The target is a DUF4123 domain-containing protein from Litoreibacter albidus, possibly a single domain of it: MPPAAGQTTVVAGITPVIPTAVCLQQTPIPDVVPLDSQTGIWPLKTVPDTLLDALFAQPEPTAAEIAEYGDKIAVPPMKTYVVIDTAKLVQGRSVVEACDLPWRCLLKGEVAEELGDVLPYLVELDQDARFTRVLLTHLPDVAQEMATMHLCHKEPGIFIRSRADMDTLWGHLRKYTRVSDDAGKWYYFRFWEGRNLSGVLEAMSQNQLTQFFRGIASIVAVYRGAAAWKAEVYSLEEA

The starting design is a 72-residue minibinder: MESLEEAAKKAAEILKAKAKKKGLEYLVIFIESIQAEIELAEKFSPEEREDYYSQALAVLSNLEDRFFGEIS

The predicted pose of the binder on its target:
Amino acid sequence: MPPAAGQTTVVAGITPVIPTAVCLQQTPIPDVVPLDSQTGIWPLKTVPDTLLDALFAQPEPTAAEIAEYGDKIAVPPMKTYVVIDTAKLVQGRSVVEACDLPWRCLLKGEVAEELGDVLPYLVELDQDARFTRVLLTHLPDVAQEMATMHLCHKEPGIFIRSRADMDTLWGHLRKYTRVSDDAGKWYYFRFWEGRNLSGVLEAMSQNQLTQFFRGIASIVAVYRGAAAWKAEVYSLEEA
Amino acid sequence: MESLEEAAKKAAEILKAKAKKKGLEYLVIFIESIQAEIELAEKFSPEEREDYYSQALAVLSNLEDRFFGEIS
């Protein structure tokens, strides 16, 4: 987040700080095909080939990241998280809590107690994990509710690329689960709804984009379009 | 026949009324977020819009089952 906007204090000999402008980048990924049953194949793929780089590549640290962490070898590896919308899954809480990966629920307190099984979960993915494969698998001939076999068709959430650890990313994302409009009305902001993400992000101001993407290298949405599966990568670039 | 848009909007209003009657404050806010998403969907192509409405209906159906199943 840039320094507080609207506070213009002029001190003799100091130039006012102007926030760096950012530009939302939206990059389509062509030829997305969810994984199938992979009968007779070993080892099983966990990620469609066309999504592998977007979801699990290890990019070189940027100059800004090196400066932040002190040197290149101190920059943490790029991690991949998913925000799972358990409201889309039959017994979605159980599915996430049994996935054998680290997870945290994004809501707590009274809202979590009331909403129960329909809460968003942050999960740290491993490229080799069974759950990663299930998230990216669609088996048209298998019952849609078989969450142990395929979940891609449920469009259960968005993927987040970040060097931040679970606790840091969790604390950041929790700030955005509820938002208000100009009239002060509260909304449950379901930013994990990948289909809406293009429109939601394009409506954000420069300050809102900078704040939302803090500690986030990119967000990847995978969902079914009219003719074919779509994937979009969202990131910020300096203008 | 009722369009997916009309069905989604109607389902959200009915479910919101049920949630209000039961005093489920956070469920009301959840449903209102879905109503806002339905409004955003109107900005997209007709084909993509239908997927948004279908998804909203699926979420609303899960909420109804979870909070108002055969007990309601």

All structures and binding outcomes here are computed, and none comes from an assay.

The site combines a largely nonpolar patch (A87, L115, V118), an aromatic strand (W186, Y187, Y188) and charged residues such as E114, D117, R190 and R195. The binder meets it mainly with helices 2 and 3. Throughout, positions up to 72 belong to the binder and higher numbers to the target. Each design is built from, and compared with, the best so far, called the parent sequence.

The L24R form of the binder is predicted to grip the target less tightly. In the loop before helix 2, L24 rests against the target's E114. Arginine keeps that contact but forms no salt bridge, despite the opposite charges. Elsewhere, F30 loses its packing on R190 and E47 on A226, which may account for the decline. The parent sequence stays.

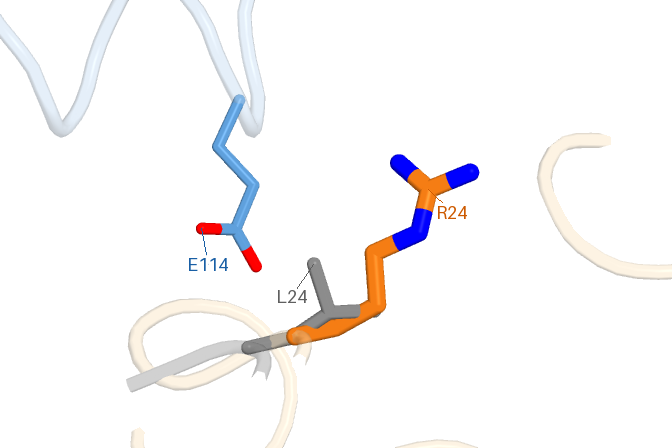
L24R beside target E114, with the old side chain gray, the new one orange and the target blue. The close-ups each come from a single predicted structure, whose polar contacts are dashed; the description keeps to bonds found in a majority of the models.

According to the prediction, L24H+F30V+Q55K+L63Q binds far worse than the parent sequence, and it is dropped. The variant cannot be placed reliably, so only the old contacts offer clues. L24 touches E114, Q55 hydrogen-bonds to E155, L63 meets V118, and the F30 ring of helix 2 lies among A87, L115, V118, Y188 and R190. A small valine and a polar glutamine plausibly deplete this nonpolar packing, though no substitution can be blamed individually.

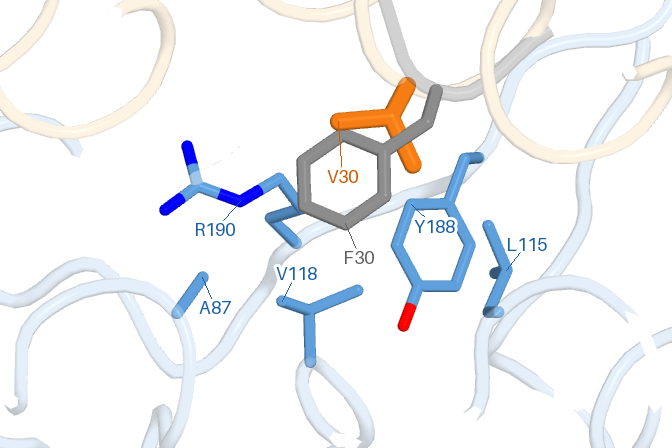
F30V laid onto the parent pose, with target A87, L115, V118, Y188 and R190.

The computed affinity of E25K+E47L+N62D sinks far below that of the parent sequence, which is retained. K25 preserves the hydrogen bond to E114, as suits a bond made through the backbone. On helix 3, however, L47 leaves A226, and D62 only grazes A87 and K88, whereas asparagine bonded to the A87 backbone. Aspartate lacks the amide's hydrogen-bond donor, a possible reason. Although some packing appears elsewhere, the salt bridge from E48 to K230 also breaks.

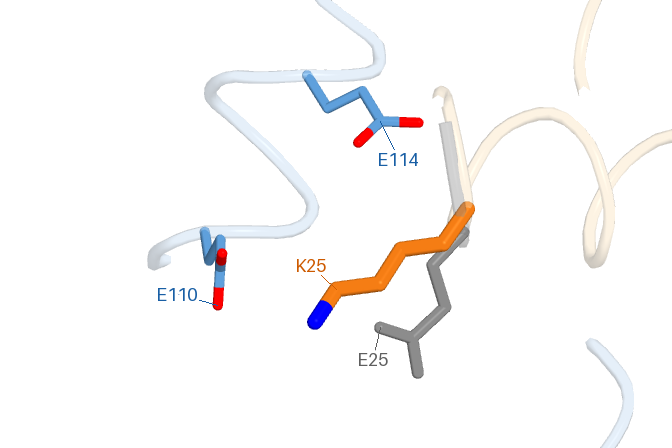
E25K near target E110 and E114.

The Q55E form is expected to hold the target less tightly. This helix 3 position exchanges its hydrogen bond to E155 for a salt bridge with K88, but the new negative charge also lies near E155 and E193. Repulsion probably outweighs the new pairing, and glutamine remains.

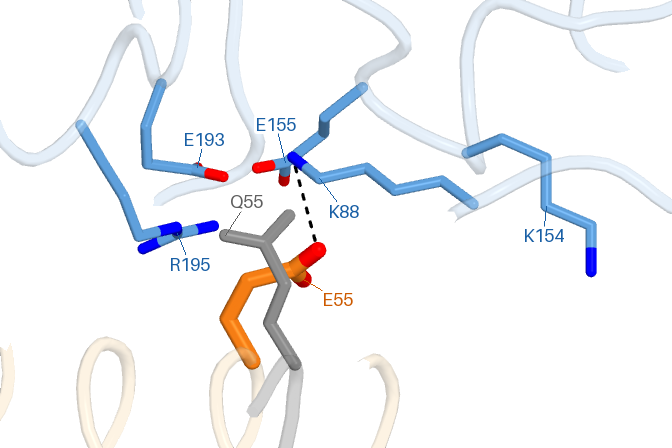
Q55E among target K88, E155, E193 and R195.

The prediction has L27Q+I29D+E47D binding far worse than the parent sequence, so it is set aside. No dependable pose emerges. In the parent, L27 lies against L115, I29 against Y187 and Y188, and E47 against A226. Polar replacements on helix 2 may be costly, since burying a charge against aromatic rings strips it of water, but their separate effects are unknown.

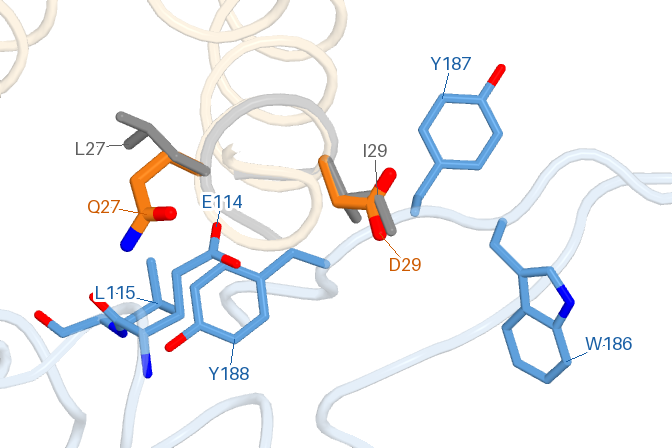
I29D and L27Q laid onto the parent pose, with target L115, Y187 and Y188.

For Y26V+E37M+L40K+Q55M, predicted affinity falls far below that of the parent sequence, which again stays. The variant's position on the target is uncertain. L40 had no stable contact, but Y26 hydrogen-bonded to E110 and covered V111, E114 and L115. Valine has neither its hydroxyl nor its reach, and methionine cannot reproduce E37's salt bridge to R190 or Q55's bond to E155. Any of these losses could contribute.

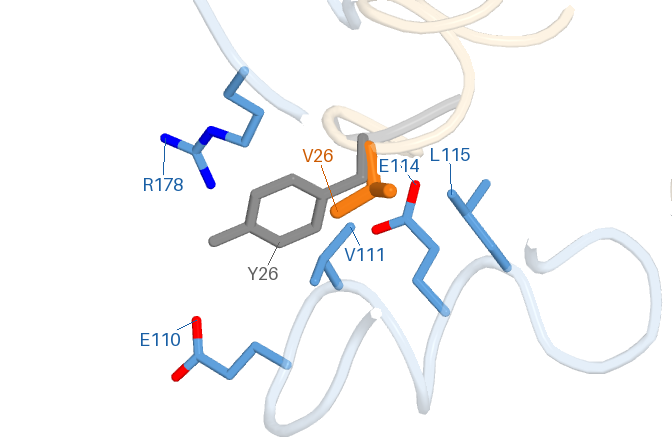
Y26V laid onto the parent pose, with target E110, V111, E114 and L115.

The L24F+R66E+F67I form is modelled as gripping far less tightly and is discarded. It yields no trustworthy complex. In the parent, L24 touches E114, while near the end of helix 3, R66 pairs with D117 and F67 covers E114, L115 and V118. Setting a glutamate against D117 and removing the neighbouring ring could together loosen this end of the helix.

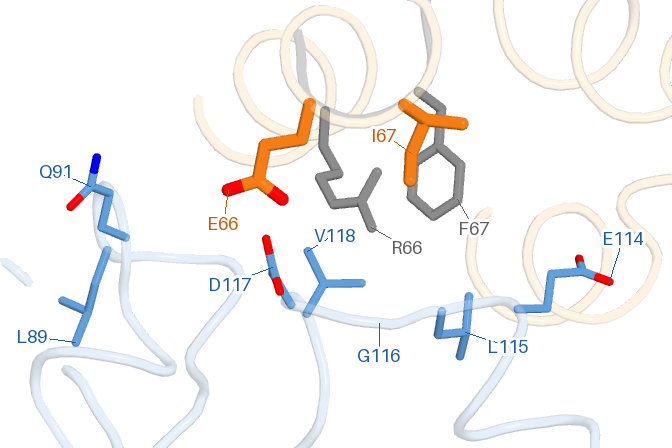
R66E and F67I laid onto the parent pose, with target E114, L115, D117 and V118.

By the prediction, L27D+E32W+D51Y binds far worse than the parent sequence and is not kept. With the pose unresolved, the explanation is tentative. The substitutions remove the acids that pair with K185 (from E32) and R195 (from D51), and put a carboxylate where L27 met the nonpolar L115, close to the acidic E114.

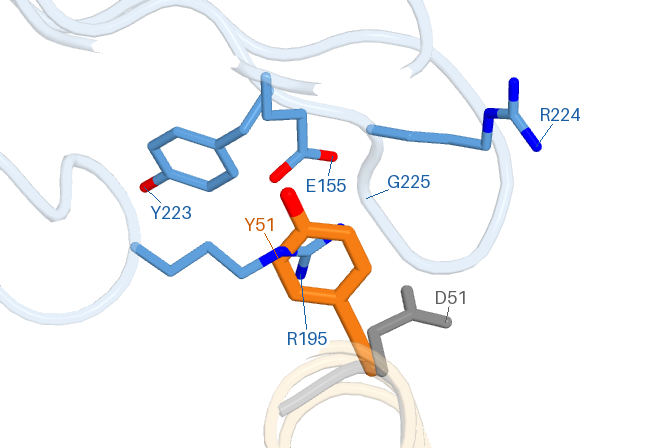
D51Y laid onto the parent pose, with target R195, Y223 and R224.

The computed affinity of A36I+E48N+S61G+R66K rises above that of the parent sequence. On helix 2, the larger I36 reaches Y187, where alanine made no lasting contact, and E32 now packs on that ring too. K66 preserves the salt bridge with D117 and adds hydrogen bonds to the backbone of T86, L89 and D117, suggesting that its compact ammonium group fits among the carbonyls. N48 gives up the bridge to K230, and position 61 has no steady partner before or after. The new contacts plausibly explain the gain, though none is tested alone. All four substitutions enter the parent sequence.

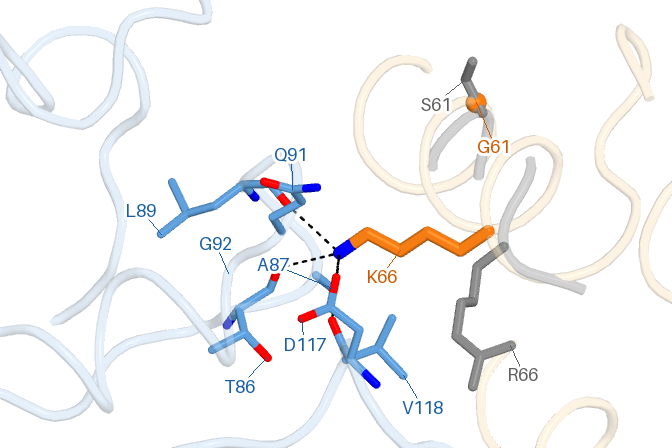
R66K and S61G, with target T86, L89, D117 and V118.

The D51I form is predicted to grip more tightly than this new parent sequence. On helix 3, isoleucine sacrifices the salt bridge to R195 but still packs against it, and N48 gains a hydrogen bond to the same arginine. Arginine has a nonpolar stem as well as a charged tip, so hydrophobic packing with a separate polar partner may serve better than the ion pair did. D51I is carried forward.

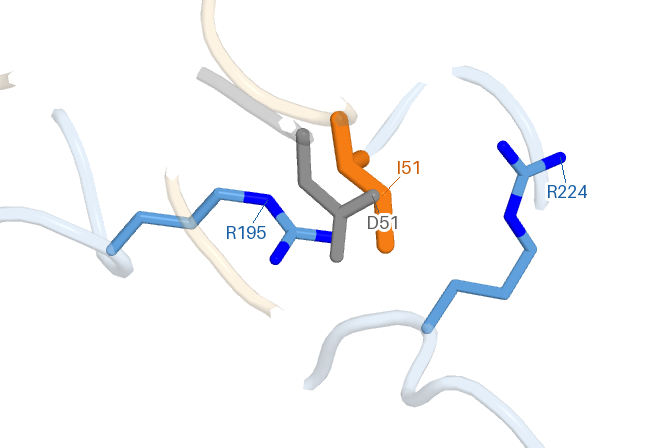
D51I beside target R195 and R224.

According to the prediction, L40M+F44M+V59T binds better than the parent sequence. M40, on helix 2, reaches V200, which leucine did not. In the following loop, M44 contacts both R195 and N196, where phenylalanine met only N196. T59, on helix 3, keeps valine's contact with A87 but releases K88. Flexible methionines may follow this surface more closely, but the credit belongs to the set, and all three are adopted.

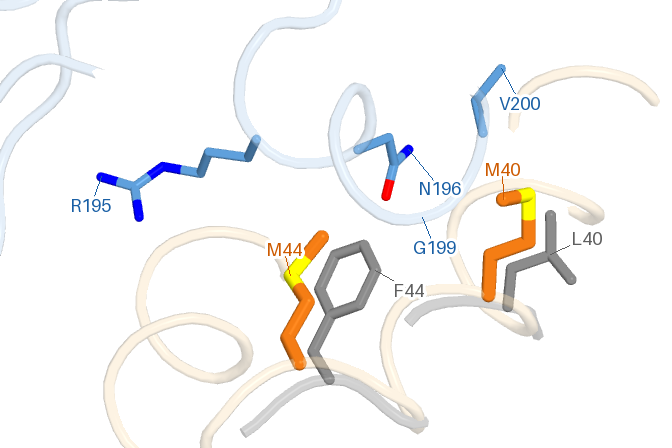
F44M and L40M, with target R195, N196 and V200.

The expected affinity of I29Y+E32D+E47Q+Q55L drops below that of the parent sequence, which stands. I29 spans W186, Y187 and Y188, whereas tyrosine meets only Y188. The shorter D32 loses the salt bridge to K185, and S33 loses its bond to the Y188 backbone. Q47 and L55 pack against their old partners but no longer hydrogen-bond to A226 or to E155 and R195, respectively. Poorer fit along the strand and lost polar bonds are both plausible causes.

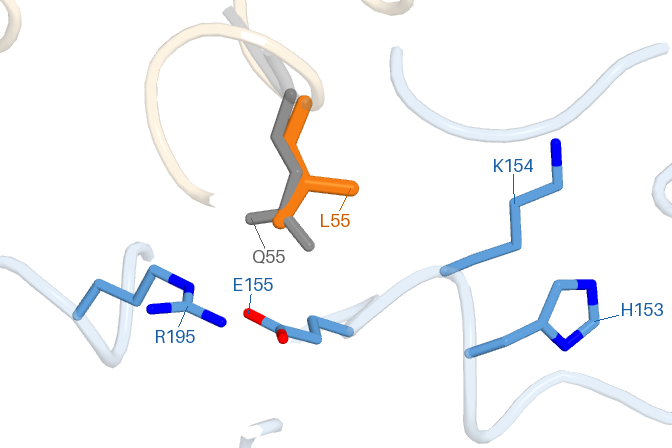
Q55L near target H153, E155 and R195.

The I29V+F30L+M44Y form is computed to grip far less tightly and is dropped. V29 retains the contacts with the aromatic strand. L30, however, keeps only Y188, losing A87, L115 and V118, while Y44 shifts from R195 and N196 to G199. The bond from N48 to R195 also disappears. Disruption in either region could underlie the result.

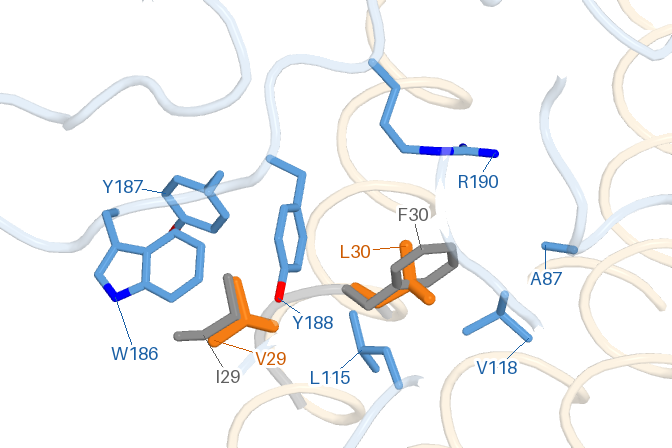
F30L and I29V, with target A87, L115, V118, W186, Y187 and Y188.

In the prediction, L27M binds about as well as the parent sequence. Methionine maintains the backbone bond to E114 and adds packing on L115, which L27 no longer makes in this parent. Meanwhile Y26 loses L115, F30 loses A87 and L63 loses V118. Packing seems merely redistributed, and leucine stays.

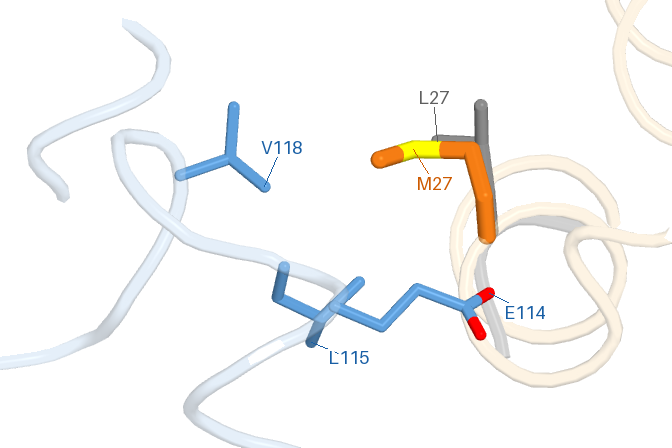
L27M beside target E114, L115 and V118.

The K18I variant's modelled affinity stays roughly level with that of the parent sequence. Neither side chain at this helix 1 position engages the target steadily, which probably explains the indifference. Lysine is retained.

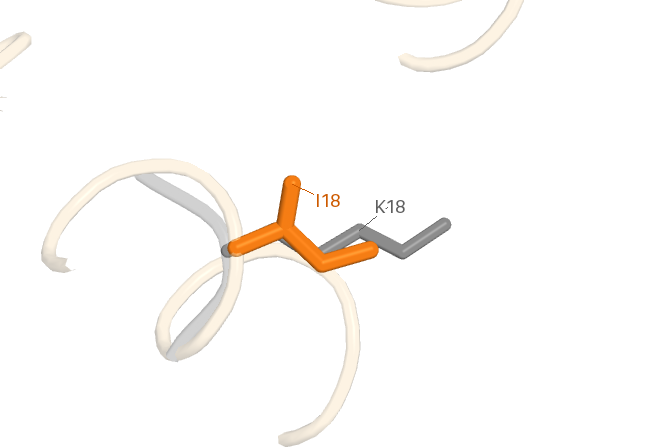
K18I, with no target residue near enough to draw.

The L63M form is predicted to grip about as tightly as the parent sequence. Leucine packs on V118 from helix 3, while methionine only brushes V118 and A87. Elsewhere, I34 gains contact with R190 and K66 with V90, as Y26 loses L115. These changes appear to cancel, and L63 remains.

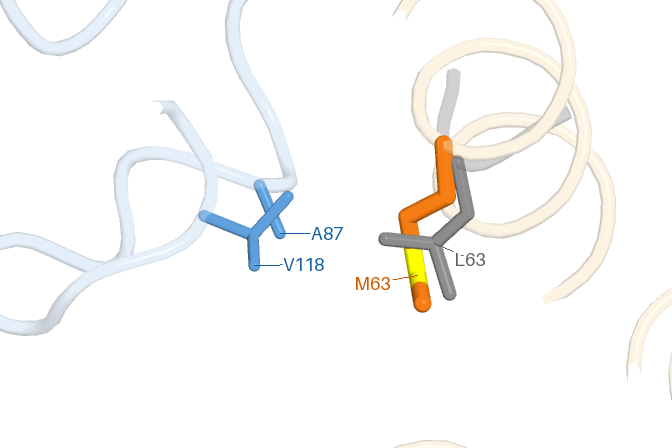
L63M near target A87 and V118.

According to the prediction, M40Q+A41R+F67L binds far worse than the parent sequence and is not adopted. R41 makes a hydrogen bond to N196 that alanine lacked, but Q40 loses V200, and L67 only skims E114 and L115, where phenylalanine packed on L115 and V118. Y26 and F30 also lose some packing. The added polar bond apparently cannot repay these nonpolar losses.

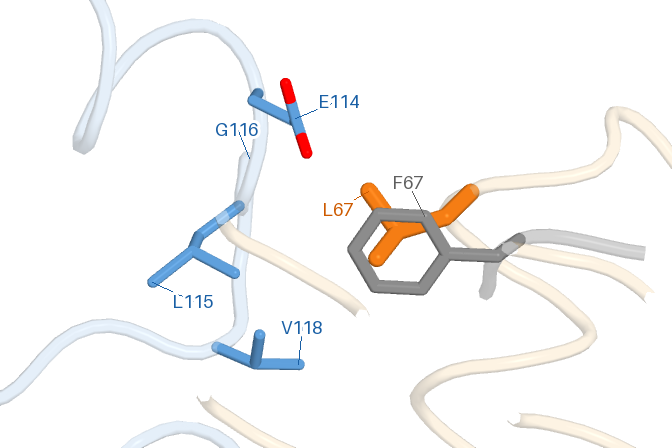
F67L beside target E114, L115 and V118.

The best design overall is therefore A36I+L40M+F44M+E48N+D51I+V59T+S61G+R66K, predicted to bind far better than the start, with a confidently modelled interface.

Its sequence is: MESLEEAAKKAAEILKAKAKKKGLEYLVIFIESIQIEIEMAEKMSPENREIYYSQALATLGNLEDKFFGEIS

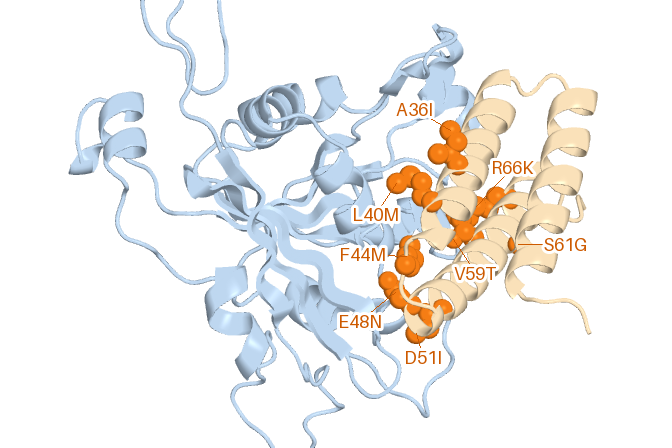
The final complex, with the target pale blue, the binder pale orange and the substituted side chains as orange spheres.

For this target, the predictions favor aromatic side chains at binder positions 26, 30 and 67, covering the patch around L115 and V118, and aliphatic ones at 29 and 36 along the aromatic strand. Around R195, N196 and V200, they favor isoleucine over aspartate at 51 and designs with methionine at 40 and 44. The preferred polar contacts are acids at 32 and 37 for K185 and R190, neutral amides at 48, 55 and 62 for hydrogen bonding, and lysine at 66 for D117 and the nearby backbone.

The predictions disfavor arginine at 24 and glutamate at 55, each tested alone. On the less direct evidence of combined substitutions, they also argue against shrinking the aromatic residues, placing acids at 27, 29 or 62, and reversing the charge at 66. Positions 51 and 55 together suggest that a salt bridge here is worth only as much as its surroundings allow.